Substitutions in a minibinder against a GNAT family acetyltransferase

The target is a GNAT family acetyltransferase from Actinomycetes.

Target sequence: MRVILSDPLASFADVFTDIETDRLLLRPPHEADRQAMVDIHTDPRTNRFHPDPPDVPRASAMFSDWLAHWAEHGFGYPAVLERGGTEVIGMCGVRLREFHGEKVLNLGYRFRPSAWGKGYAVEAGQAVLEWCARELPSVPVLASVSIANKPSLRVAERLGFTEYTEEMYDGAMSRHYRR

Starting binder sequence: SDEDLSPEDDRAFREFQRIFRAHMAAAGAGGLPREIRRDRVRRASARFLRHLSSGLTFDEAKARVIP

The predicted pose of the binder on its target:
Amino acid sequence: MRVILSDPLASFADVFTDIETDRLLLRPPHEADRQAMVDIHTDPRTNRFHPDPPDVPRASAMFSDWLAHWAEHGFGYPAVLERGGTEVIGMCGVRLREFHGEKVLNLGYRFRPSAWGKGYAVEAGQAVLEWCARELPSVPVLASVSIANKPSLRVAERLGFTEYTEEMYDGAMSRHYRR
Amino acid sequence: SDEDLSPEDDRAFREFQRIFRAHMAAAGAGGLPREIRRDRVRRASARFLRHLSSGLTFDEAKARVIP
């Protein structure tokens, strides 16, 4: 029996709910988050494994693309905050991507340096993966990580990714984990 | 989660930024708007850190960014 994906975009648009974890809130981004997201994505430390880090205009355009994805599909890359706080400390979520002709959910996460070392990427990522399994169980999740980015490889492993291929992506040899 | 820089790498990062700002001033970029200058320092610093993380020495990594 072949499982045919129903229109998962219609389902998502109607049912997305903020995700709360022990320490974090993941919520849809809005325009007021732009500066925080640009700051996170232009920080040299968060970009140290990227061959071509964005300048401010490019990071701002990336955020606009994320807002558009949310408007079109009803899900995307949430802003991450500490519970009870008002400051955006990162992003963690999934967006639609085509990979070798297959539609996948691309897992992305990035946190400001002051939020590192607290296990937040794993905590947020686990919650996102549980949401994916509940709302879109038939769509694979892909995590693409440069092989030079040892911290992110460890996050992927702690999130339970085991199967992967390796190929050049965006100027860097990358591991493409799938589950 | 990501890992912060080691104390040694943090010192290297800060020293590189000081050198790169001096490089921009000597090349006449000191008159550019502040946001543009900050953006250049940030992008150069990311490239420097990438080379340092790949195992290059300070001087080798610097030479990749400031030929």

All structures and binding changes here come from a computational model judging predicted interfaces, and none is measured.

If D2→W, in the binder's opening loop, were the only difference from the starting design, would binding remain the same?

Prediction: No, it would decrease sharply. D2 rests against target W116, whereas the tryptophan variant cannot be placed reliably on the target. The large ring may not fit where a small acid does.

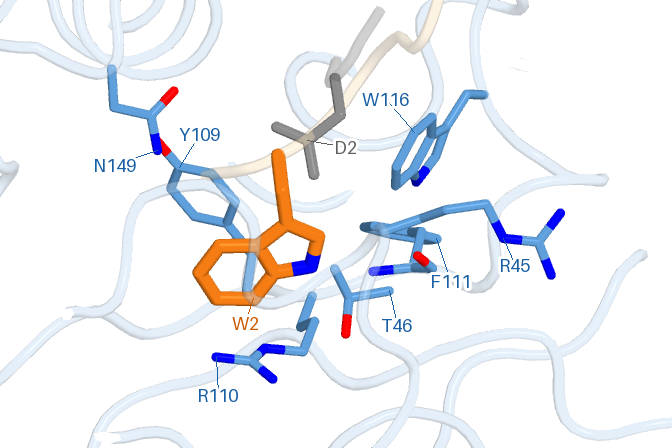
D2→W near target R45, Y109 and W116, with the old side chain gray, the new one orange and target residues blue. Only one of the repeated predictions is pictured each time, with dashes for its possible hydrogen bonds; the text counts only contacts that most of the models share.

Does F13→Q, in the binder's first helix, hurt binding?

Prediction: Yes, binding suffers badly. F13 lies against target P44, and with glutamine no dependable complex emerges. Aromatic rings pair well with proline, so a flexible polar amide is probably a poor replacement.

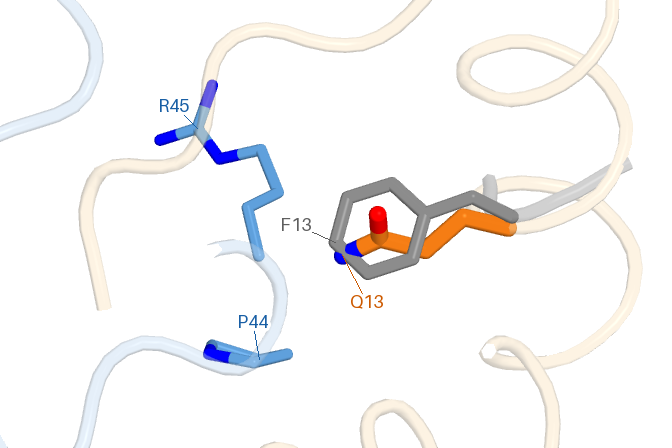
F13→Q, overlaid on the earlier design's pose, beside target P44 and R45.

Will R42→Q, in the second helix, let the binder engage the target more strongly?

Prediction: No, less strongly. R42 hydrogen-bonds to target T42 and leans on P44. With glutamine the binder's placement becomes uncertain, perhaps because the shorter side chain cannot do both jobs.

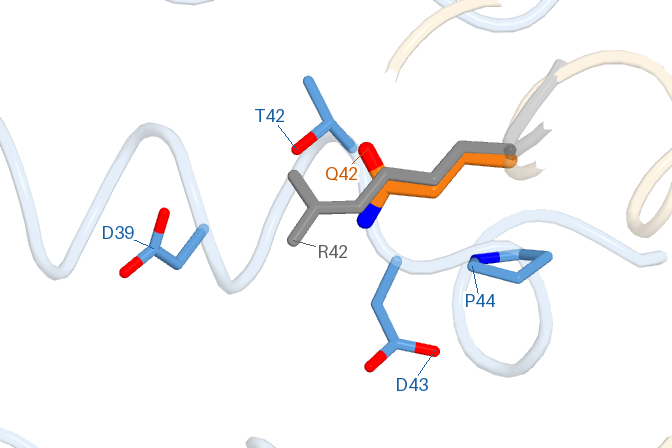
R42→Q beside target D39, T42, D43 and P44.

If D39→R, in the binder's second helix, were the only change, would binding stay the same?

Prediction: No, it would fall steeply. Binder D39 touches target D55 and V56 and hydrogen-bonds to the V56 backbone. Reversing its charge might seem to relieve repulsion from D55, yet no convincing binding arrangement results. The backbone bond, which arginine's side chain cannot accept, may matter more.

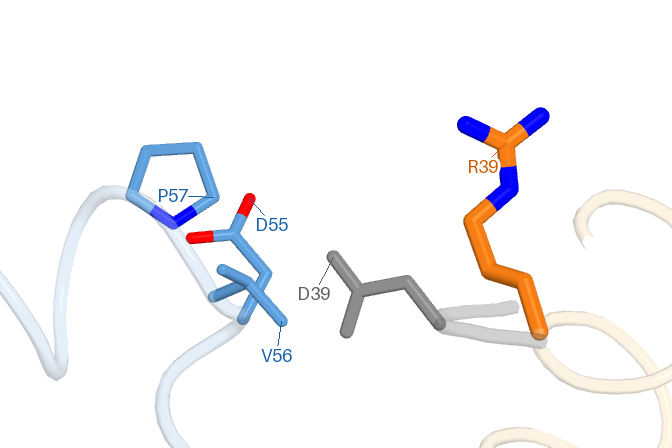
Binder D39→R beside target D55, V56 and P57.

Does D4→M, in the binder's opening loop, weaken binding?

Prediction: No, it is essentially neutral. D4 only grazes target R45, R48 and W116. Methionine settles against W116, but that contact brings no clear gain, and the starting sequence remains the best design so far.

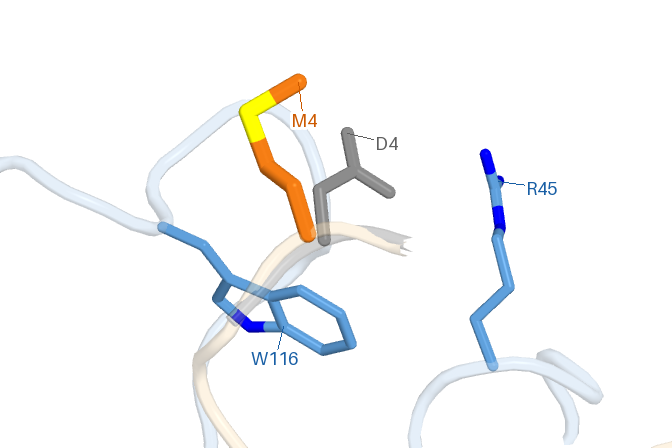
D4→M beside target R45 and W116.

Will D39→K let the binder hold the target more strongly?

Prediction: No, far less strongly. Like arginine, lysine leaves the complex poorly defined. Both results suggest that the aspartate's bond to the backbone of target V56 is worth the nearby like charge on D55.

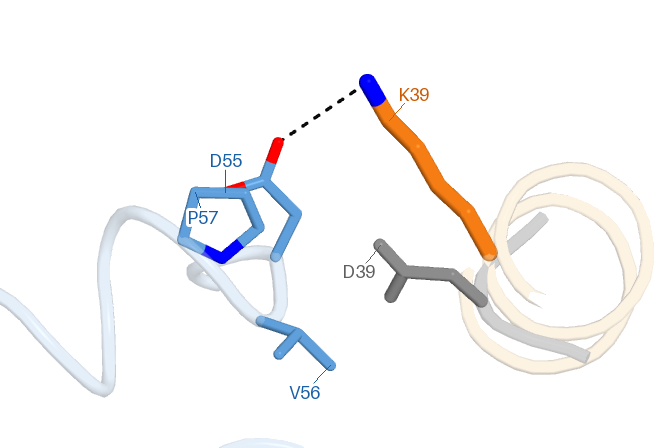
Binder D39→K beside target D55, V56 and P57.

If D4→P were the binder's only difference from the best design so far, would binding remain the same?

Prediction: No, it would increase. Proline replaces aspartate's glancing contacts with packing against target W116, although binder E3 loses its backbone hydrogen bond to target R48. Methionine also reaches W116 without benefit, so proline's advantage may lie in stiffening the loop. P4 is carried forward.

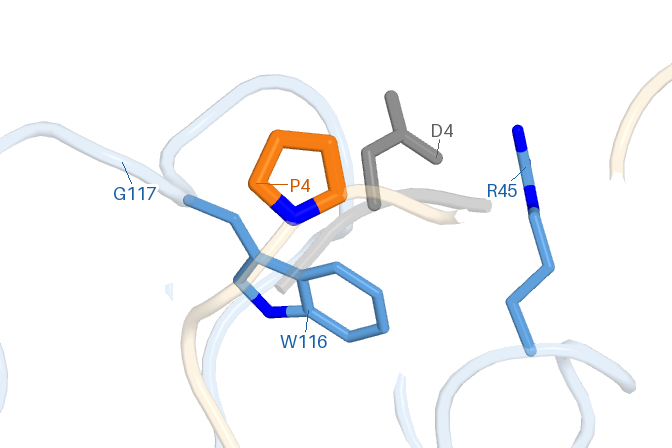
D4→P beside target R45, W116 and G117.

Does adding R43→I, in the binder's second helix, hurt binding?

Prediction: No, it actually helps. Both side chains lie against target D55, and binder E3 regains its backbone bond to target R48. The local contacts do not explain the gain, though a compact nonpolar residue may suit this proline-rich target loop. I43 is kept alongside P4.

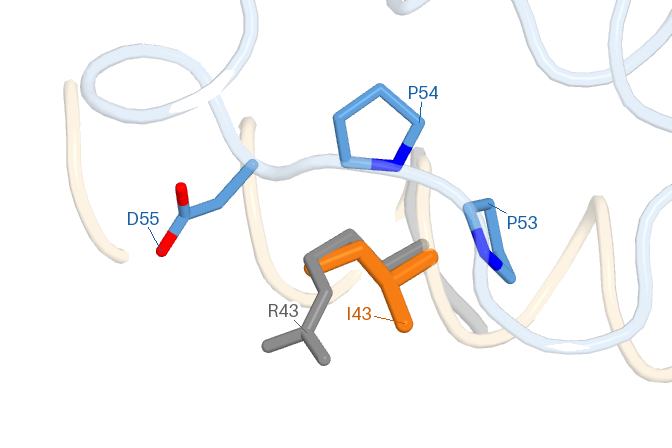
R43→I beside target P53, P54 and D55.

Will R42→I make this binder engage the target more strongly?

Prediction: No, much less strongly. Arginine hydrogen-bonds to target T42 and touches both T42 and P44, while the isoleucine variant finds no reliable placement. A short, branched hydrocarbon probably lacks the reach and polar tip that this position needs.

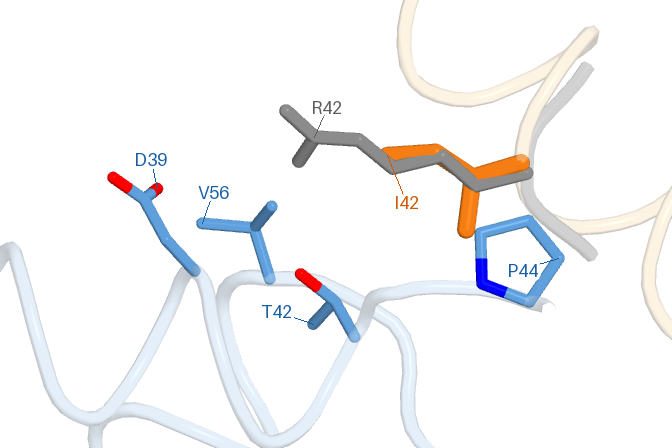
R42→I beside target D39, T42, P44 and V56.

If the binder differed only by P4→H, would binding be unchanged?

Prediction: Yes, it would remain about the same. Histidine takes over proline's contact with target W116. Binder E3 replaces D2 against W116 and loses its salt bridge to target R154. Proline's rigidity is apparently not the only solution here, but P4 stays.

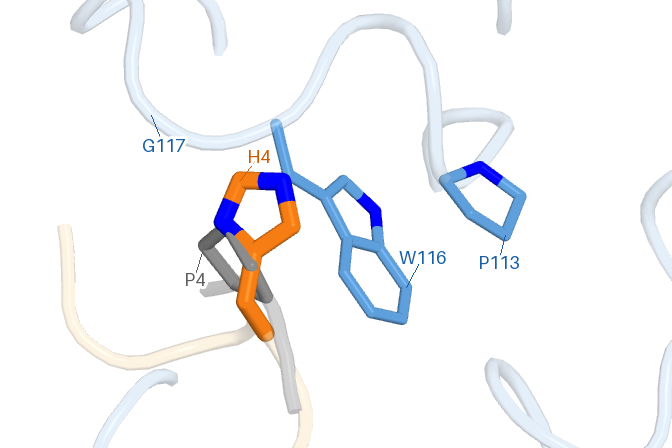
P4→H beside target P113, W116 and G117.

Does R42→W cost the binder any affinity?

Prediction: Yes, binding suffers. Tryptophan covers target T42, D43 and P44 but lacks arginine's hydrogen bond to T42. Taken with glutamine and isoleucine, this trial suggests that neither bulk nor polarity alone replaces a long, charged hydrogen-bond donor.

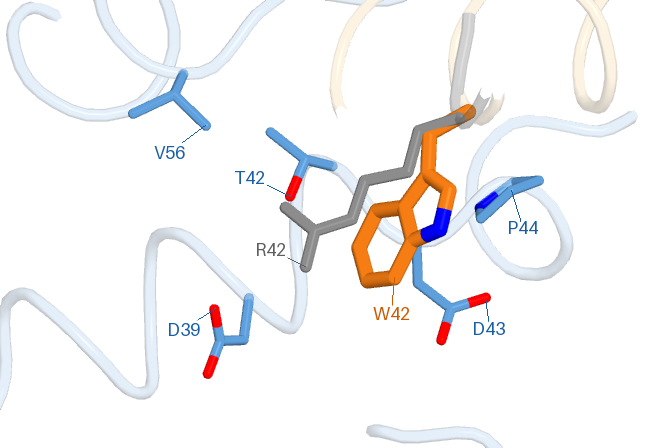
R42→W beside target T42, D43 and P44.

Will R50→Y, further along the second helix, let the binder engage the target more strongly?

Prediction: Yes, far more strongly. Arginine touches target R48 and P51, whereas tyrosine lies along R48, F49, H50 and P51. Its ring probably fits this loop better, and it removes a positive charge near R48. Elsewhere, binder R38 and R42 gain salt bridges to target D39 and D43 respectively, and binder R47 reaches target P53, while R42 gives up its packing against T42. Y50 joins P4 and I43.

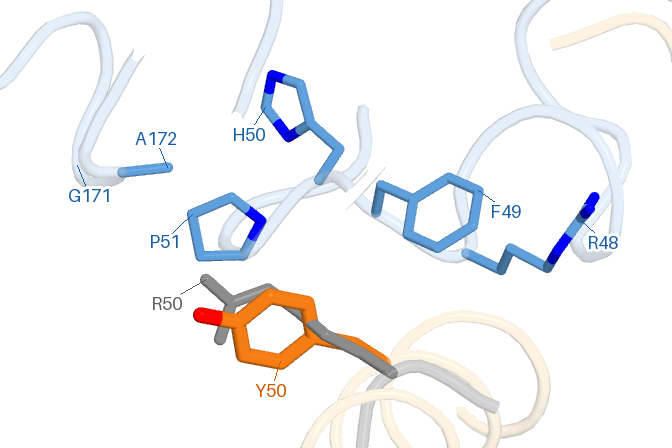
R50→Y beside target R48, F49, H50 and P51.

If P4→M were the only difference from the best design so far, would binding remain the same?

Prediction: Yes, roughly the same. Binder P4 now only brushes target W116, and methionine makes fuller contact. However, binder S1 loses its hydrogen bond to target R48, and binder D2 loses its backbone bond to G117 and its contact with A121. These changes may cancel, and P4 is retained.

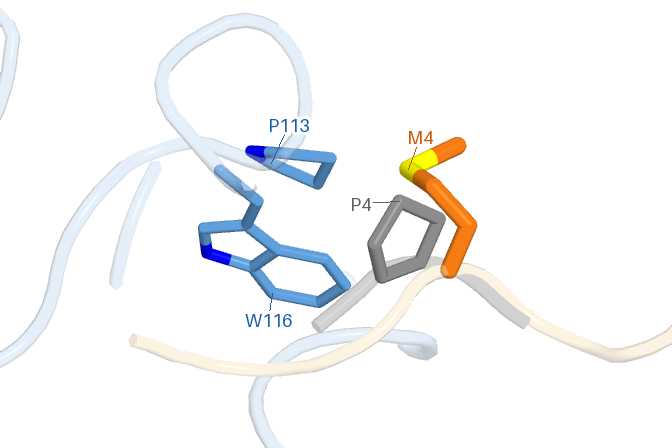
P4→M beside target P113 and W116.

Does F13→V, in the binder's first helix, harm binding?

Prediction: Yes, binding weakens. F13 now spans target P44 and R45, while valine keeps no consistent contact. Binder D9 and S53 gain polar links to target R48, but binder S1 loses its bond there, and D2 lets go of target G117 and A121. Being nonpolar seems insufficient without the ring's reach.

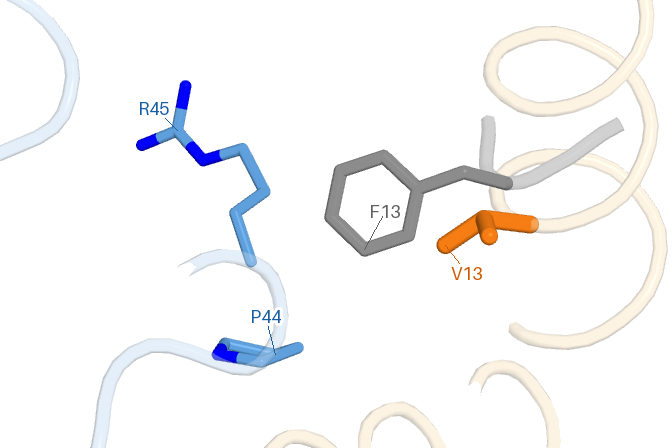
F13→V beside target P44 and R45.

Will R38→E, in the second helix, let the binder grip the target more strongly?

Prediction: No, less strongly. R38 forms a salt bridge with target D39, whereas glutamate, probably repelled, has no lasting target partner. Binder R42 also loses its hydrogen bond to target T42 and its salt bridge to D43, gaining only packing against T42.

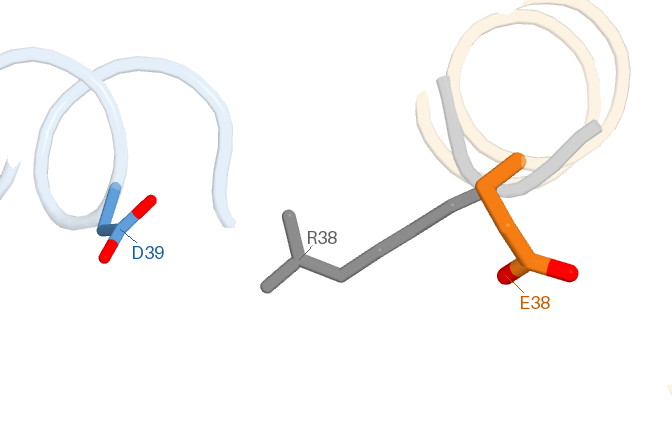
R38→E beside target D39.

The best design overall carries D4→P, R43→I and R50→Y. It is predicted to bind far better than the start, with a confidently modelled interface.

Final binder sequence: SDEPLSPEDDRAFREFQRIFRAHMAAAGAGGLPREIRRDRVRIASARFLYHLSSGLTFDEAKARVIP

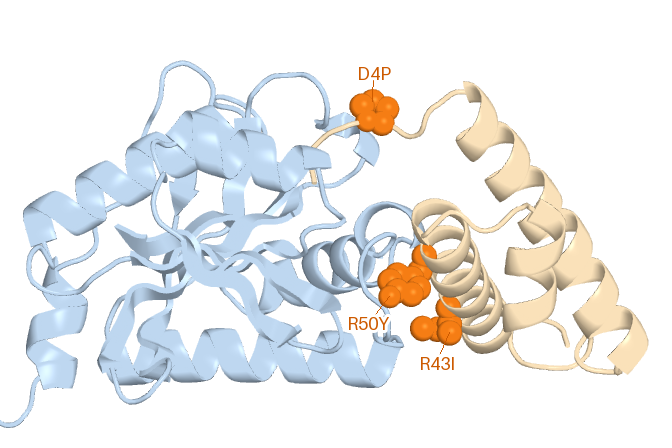
The whole final complex, with the target pale blue, the binder pale orange and side chains that differ from the start as orange spheres.

So what does this target want? The predictions favor aromatic and nonpolar side chains against its prolines: binder F13 on target P44, accompanied by binder A46 and L49; binder I43 against target P53 to D55; and binder Y50 along target R48 to P51. They also favor specific polar partners, with binder R38 and R42 facing target D39, T42 and D43, and binder D39 bonding to the backbone of target V56. At binder position 4, near target W116, proline improves on aspartate, while histidine and methionine match proline in later designs.

In the binder, the predictions argue against tryptophan at position 2, a smaller or polar residue at 13, an acid at 38, a positive charge at 39, and trading away the arginine at 42.